Interviewer: A tyrosine on a target helix, flanked by a glutamate and a phenylalanine, marks this site on an archaeal PIN domain-containing protein.

The target sequence: MGMVMSSQAYIIDPTVLLLYFIGNEDAKTVVENIIEEHAYGYILEPMLVELFQKMVEYFGYTVASSRLEAIKNSNIRLINVDFELIRDAGRIKASNPSMPMVYAYMIALAKKFNATIVTADTRFRVSNINIKIEYINIE

The starting 69-residue minibinder: MANPNAIMKFLIRQIAKAGDPEAAKELEPLLKESAEVAKKGGKSRKAKREIRKIERKMNKIVREAKAKQ

Folding the sequences together gives this model.
Amino acid sequence: MGMVMSSQAYIIDPTVLLLYFIGNEDAKTVVENIIEEHAYGYILEPMLVELFQKMVEYFGYTVASSRLEAIKNSNIRLINVDFELIRDAGRIKASNPSMPMVYAYMIALAKKFNATIVTADTRFRVSNINIKIEYINIE
Amino acid sequence: MANPNAIMKFLIRQIAKAGDPEAAKELEPLLKESAEVAKKGGKSRKAKREIRKIERKMNKIVREAKAKQ
Repeated sequence: MGMVMSSQAYIIDPTVLLLYFIGNEDAKTVVENIIEEHAYGYILEPMLVELFQKMVEYFGYTVASSRLEAIKNSNIRLINVDFELIRDAGRIKASNPSMPMVYAYMIALAKKFNATIVTADTRFRVSNINIKIEYINIE
Repeated sequence: MANPNAIMKFLIRQIAKAGDPEAAKELEPLLKESAEVAKKGGKSRKAKREIRKIERKMNKIVREAKAKQ
């Protein structure tokens, strides 16, 4: 079995990882595909701050720290902010001034890696930008 | 980021399914209260303070429920 079956790539809204840890099956499918190397997964590293905050609130510091370490040791790629990314996200936000800064960063990464944004945030919508968004249902 | 109320709603269902329906019953009215404060108060400072108080209560219940699992 040497087939390359997929080149699917995801820009992961870290809330998808939170949903994975609390047992959402749709999030589990996406995350397990990445861990099992059937898909690529990228996260903007500073967004892990909010994930860690929520994990501490729901699970306590010890469990939250262990899960953050598991993310660090996984094949999910953590992307640092550099000046190229700042310029790209800044251009997007300049054209969409009301867009949250984090959305602009995720869109810039999606373009850079030719990737689909996976998120549970149904308010994350773009009408003027050619990117793919996959929504995790949490209703 | 995802809607925090939708995440808590899913978490409440998970807690009930994992065998702690009493924690879920305690959480449900708090979540409803938080949503009503957000709807009526919008983004006002007073509404945000009240929502934070409700969220702290819910988070404590969640942590206690998860610790039993």

How do they meet?

Designer: The binder's N-terminal loop and first helix lie along target Thr15, Ile22 and Ile138, while its first and third helices both touch that tyrosine, Tyr58. Every structure, and every gain, loss or tie in affinity, is computed rather than measured. Each design is compared with its parent, the best so far.

Interviewer: Take the binder mutations Phe10→Met + Arg63→Glu.

Designer: Predicted affinity decreases sharply, with no reliable pose. In the parent, Phe10 covers target Ile22, Gly23 and Asn24, and Arg63 hydrogen-bonds to target Glu57's backbone. Glutamate cannot donate that bond and may repel Glu57, though either mutation could be responsible.

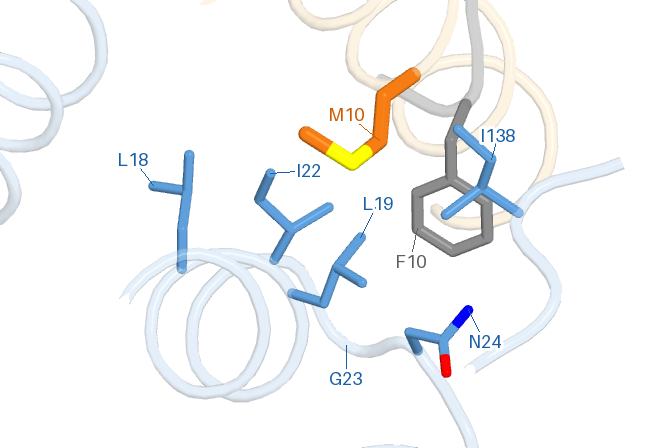
Phe10→Met near target Ile22 and Asn24, with old side chains gray, new ones orange and target residues blue. Dashes in these pictures mark polar contacts in a single prediction; the text goes by what most predictions agree on, which may be fewer bonds.

Interviewer: What about Met1→Asn + Ile7→Glu?

Designer: It ranks far lower and has no dependable pose. Met1 in the terminal loop touches target Thr15 and Glu50; Ile7 in helix 1 touches Thr15 and Leu18. Polar replacements probably sacrifice hydrophobic contact.

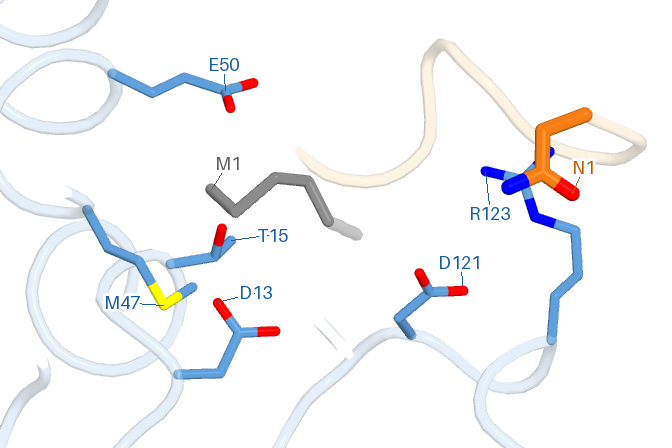
Met1→Asn, overlaid on the parent's pose, near target Thr15 and Glu50.

Interviewer: And Phe10→Gln + Leu11→Ile?

Designer: Predicted affinity increases, making this the parent. Gln10 meets target Leu19 and Ile138 and hydrogen-bonds to Asn24, which phenylalanine's ring cannot do. Ile11 keeps target Ile22 and Tyr58. Binder Ile7 gains contacts while helix 3 sheds some, so the credit is hard to assign.

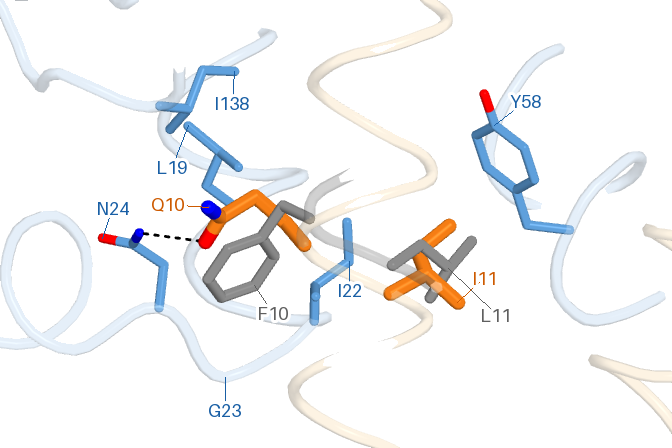
Phe10→Gln + Leu11→Ile among target Leu19, Ile22, Asn24 and Tyr58.

Interviewer: Asn3→Pro + Ala24→Val + Val62→Ser?

Designer: That ranks lower. Val62 in helix 3 rests on target Phe59, whereas serine only grazes Tyr58; the other two positions have little or no target contact. Binder Ile7 and Lys66 also lose contacts, suggesting a looser fit.

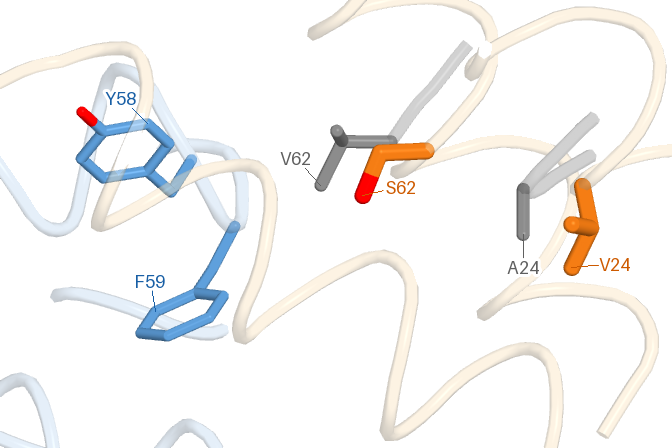
Val62→Ser and Ala24→Val, with target Tyr58 and Phe59.

Interviewer: How does Ala6→Glu + Ile11→Leu fare?

Designer: Predicted affinity decreases greatly, and the pose becomes uncertain. The starting design accommodates Leu11, so I suspect the charge at position 6, where alanine sits against hydrophobic target Ile138.

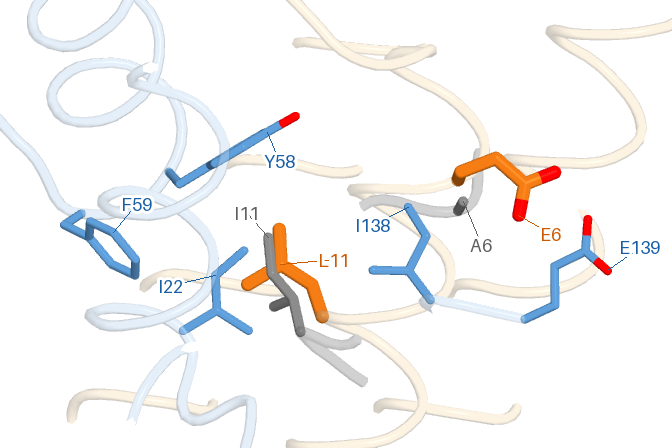
Ala6→Glu + Ile11→Leu near target Ile22, Tyr58 and Ile138.

Interviewer: Ala2→His + Gln10→Thr?

Designer: Far lower in rank, without a credible pose. Histidine may crowd Ala2's spot beside target Thr15 and Ala120, and threonine may be too short to reach target Asn24.

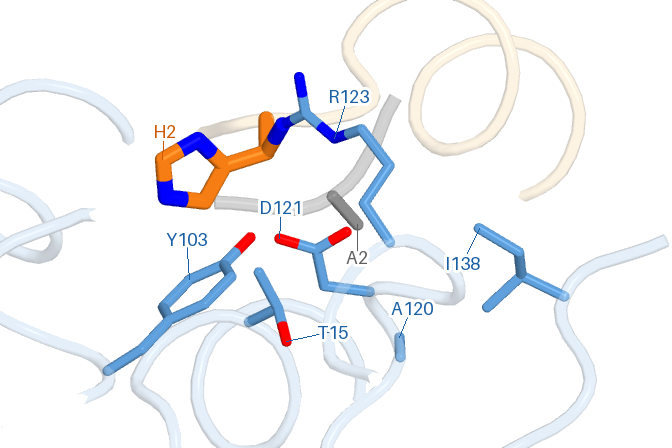
Ala2→His near target Thr15 and Ala120.

Interviewer: What follows from Ile7→Glu + Arg63→Lys?

Designer: A large decrease in predicted affinity, with no settled pose. Ile7 lies among target Leu18, Leu19, Tyr58 and Ile138, probably poor surroundings for a charge. Lysine retains Arg63's charge but might not reproduce its hydrogen bond.

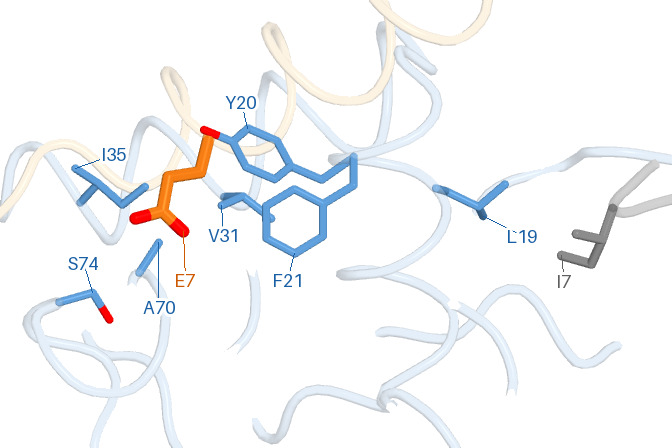
Ile7→Glu, overlaid on the parent's pose, with target Leu19, Tyr20 and Phe21.

Interviewer: Consider Ala2→Glu + Leu31→Met.

Designer: It ranks lower. Glu2 keeps target Thr15 but loses Ala120, perhaps fitting less well than alanine. Position 31 in helix 2 stays off the interface, and a new hydrogen bond from binder Arg63 to target Val56's backbone does not compensate.

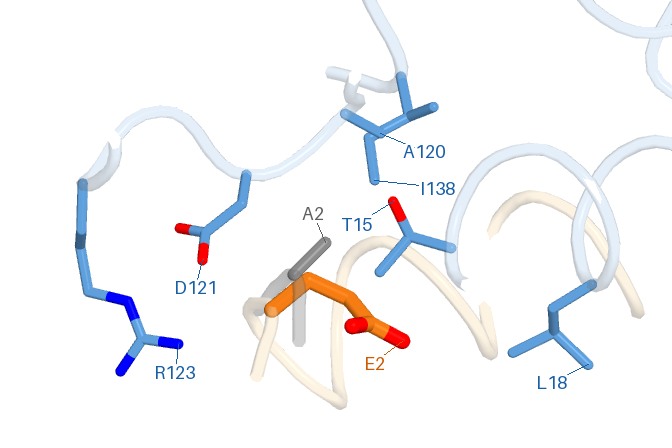
Ala2→Glu near target Thr15, Ala120 and Asp121.

Interviewer: Ala6→Leu + Arg63→Ala?

Designer: Predicted affinity decreases. Leu6 adds target Glu139, but binder Ile7 loses Leu18 and Ile138. Ala63 gives up both the hydrogen bond to target Glu57 and the contact with Phe59, plausibly for lack of reach.

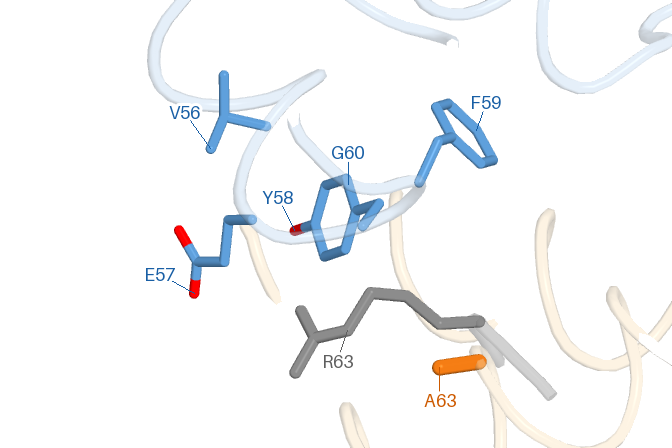
Arg63→Ala near target Glu57, Tyr58 and Phe59.

Interviewer: And Ala6→Ile + Asn59→His?

Designer: This ranks below the parent. His59 in helix 3 touches target Glu57 and Tyr58 but lacks asparagine's hydrogen bond to Glu57's backbone. Ile6 reaches target Glu139 while binder Ile7 loses Ile138, so extra bulk may displace its neighbor.

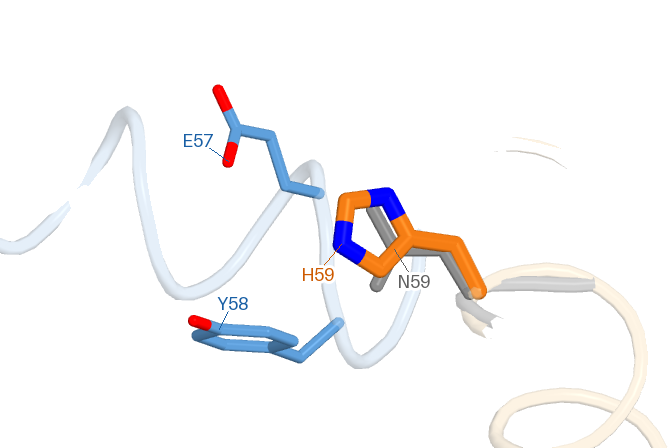
Asn59→His beside target Glu57 and Tyr58.

Interviewer: What of Ala6→Val + Gln14→His?

Designer: Predicted affinity decreases steeply, leaving no trustworthy pose. Branched valine may fit poorly against target Ile138, but the pair also replaces Gln14, which touches target Ile22, so the cause is unresolved.

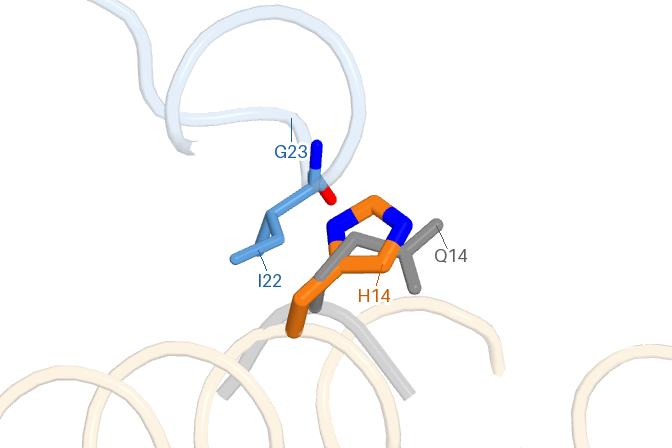
Gln14→His near target Ile22 and Gly23.

Interviewer: Ile11→Ala + Arg63→Tyr?

Designer: It ranks much lower, and no convincing pose emerges. Alanine probably leaves a gap between target Ile22 and Tyr58, and a rigid tyrosine may not reach Glu57's backbone as arginine does.

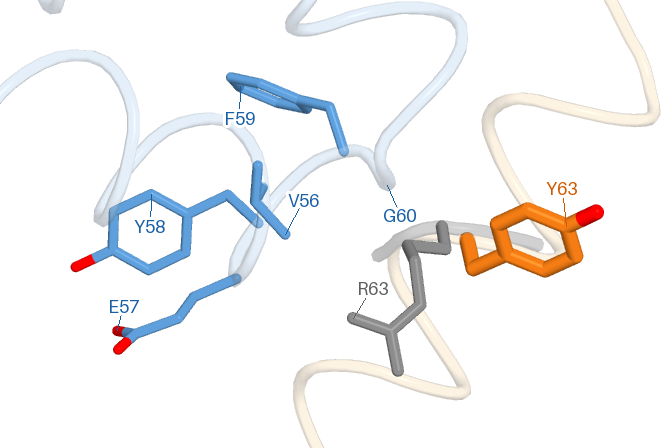
Arg63→Tyr, overlaid on the parent's pose, near target Glu57 and Phe59.

Interviewer: How about Ile7→Tyr + Lys17→Phe?

Designer: Predicted affinity decreases heavily, with the pose undetermined. Lys17 has no lasting target contact, so the likelier trouble is a bulky ring in Ile7's place beside target Leu18 and Leu19.

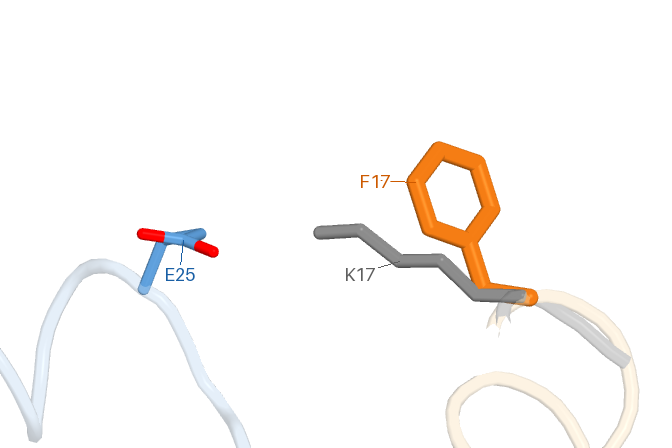
Lys17→Phe, overlaid on the parent's pose, with target Glu25.

Interviewer: Asn5→Arg + Pro21→Asn?

Designer: This ranks higher and becomes the parent. Neither position, in helices 1 and 2, holds the target before or after, and binder Val62 loses target Phe59. The contacts don't explain the gain.

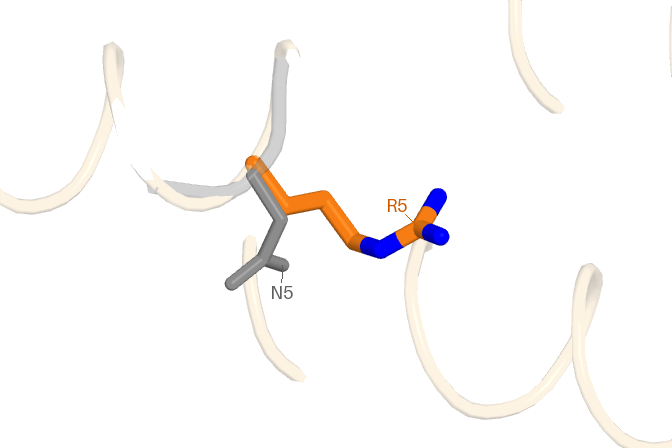
Asn5→Arg, with no target residue close enough to draw.

Interviewer: Met1→Phe + Gln10→Phe?

Designer: Predicted affinity decreases by a wide margin. Phe1 retains methionine's contacts and adds target Leu18 and Lys54. Phe10, however, trades target Leu19, Ile138 and the Asn24 hydrogen bond for nonpolar contact with Ile22 and Asn24, while binder Gln14 loses Ile22. That fits a preference for glutamine, without clearing Phe1.

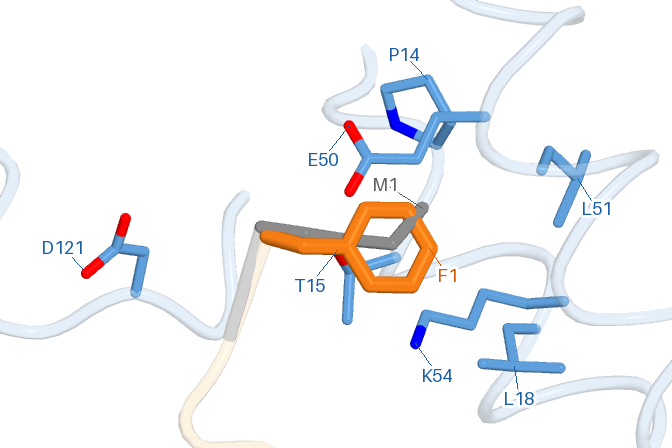
Met1→Phe among target Thr15, Leu18, Glu50 and Lys54.

Interviewer: What happens with Gln14→His + Val62→Ser?

Designer: Predicted affinity increases, and both carry forward. His14 keeps target Ile22 and Gly23. Where valine only brushes target Tyr58, serine's hydroxyl bonds to its backbone. Binder Arg63 adds a backbone-to-backbone bond with Tyr58 and contacts with Glu57 and Gly60. Both mutations appear in lower-ranked designs too, so their value seems to depend on context.

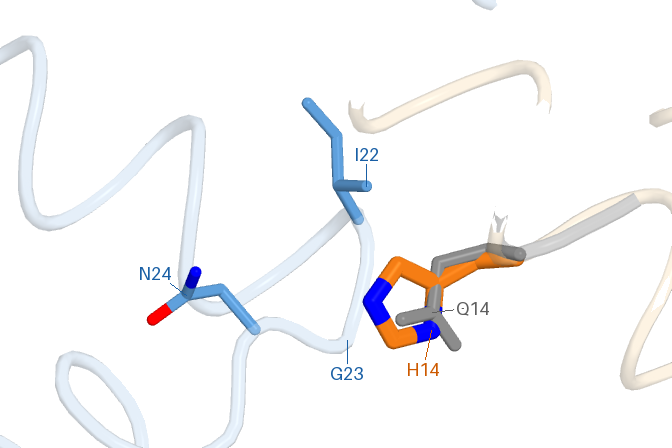
Gln14→His near target Ile22, Gly23 and Asn24.

Interviewer: Ala18→Asn + Glu26→Arg?

Designer: It ranks higher, giving a new parent. Neither position engages the target, so any effect is presumably indirect. Binder His14 gains a hydrogen bond to target Ile22's backbone, while Ile7 exchanges target Leu18, Leu19 and Ile138 for Thr15.

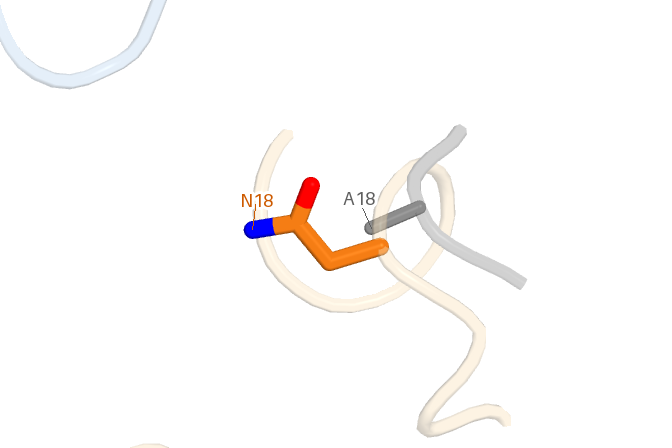
Ala18→Asn, with no target residue within drawing range.

Interviewer: And Ala24→Val + Glu33→Gln + Lys66→Ala?

Designer: Predicted affinity increases, and all three stay. Ala66 in helix 3 settles against target Phe59, where the parent's lysine has no stable contact; a small nonpolar group may suit that ring. The helix 2 mutations remain off the interface, binder Ile7 loses target Thr15, and no mutation is isolated.

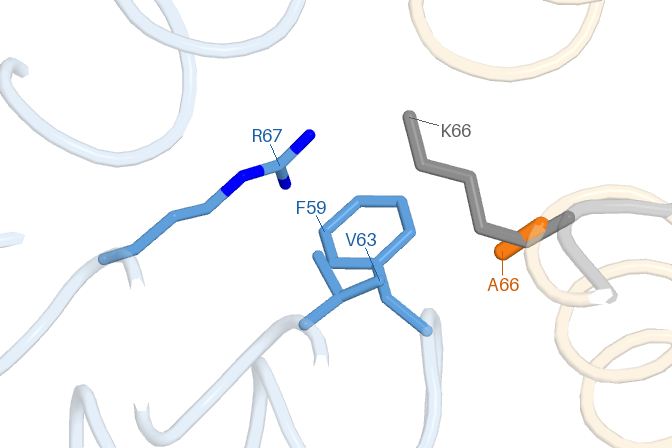
Lys66→Ala near target Phe59, Val63 and Arg67.

Interviewer: Which design is best overall?

Designer: That last one, which ranks far above the start and has a confidently predicted interface.

Its sequence: MANPRAIMKQIIRHIAKNGDNEAVKRLEPLLKQSAEVAKKGGKSRKAKREIRKIERKMNKISREAAAKQ

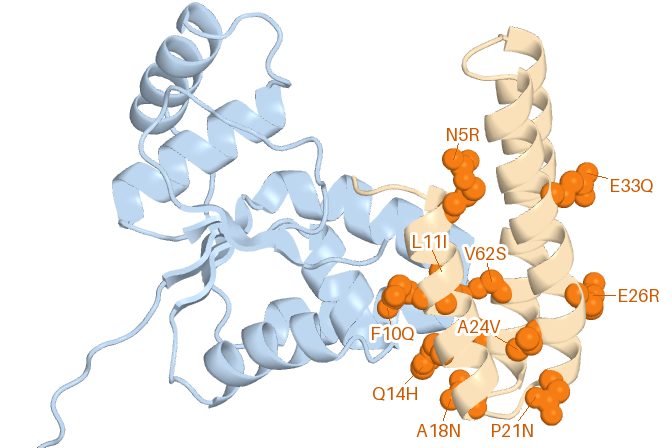
The final complex, target pale blue and binder pale orange, with side chains that differ from the start as orange spheres.

Interviewer: So what does this target want?

Designer: The predictions favor hydrophobic contact edged with hydrogen bonds. Binder Met1 lies against target Thr15, Glu50, Leu51 and Lys54, its backbone bonding to Arg123. Small alanines at binder positions 2, 6 and 66 fit target Ala120, Ile138 and Phe59, respectively. Nonpolar Ile7, Met8 and Ile11 gather around target Tyr58.

The favored polar residues are Gln10 for target Asn24, His14 for Ile22's backbone, Ser62 for Tyr58's backbone and Arg63 for Glu57's backbone.

Since mutations always come in groups, the cautions are inferences. The predictions argue against enlarging binder Ala2 or Ala6, putting a charge or ring at position 7, shrinking Ile11, or replacing Met1, Gln10 or Arg63.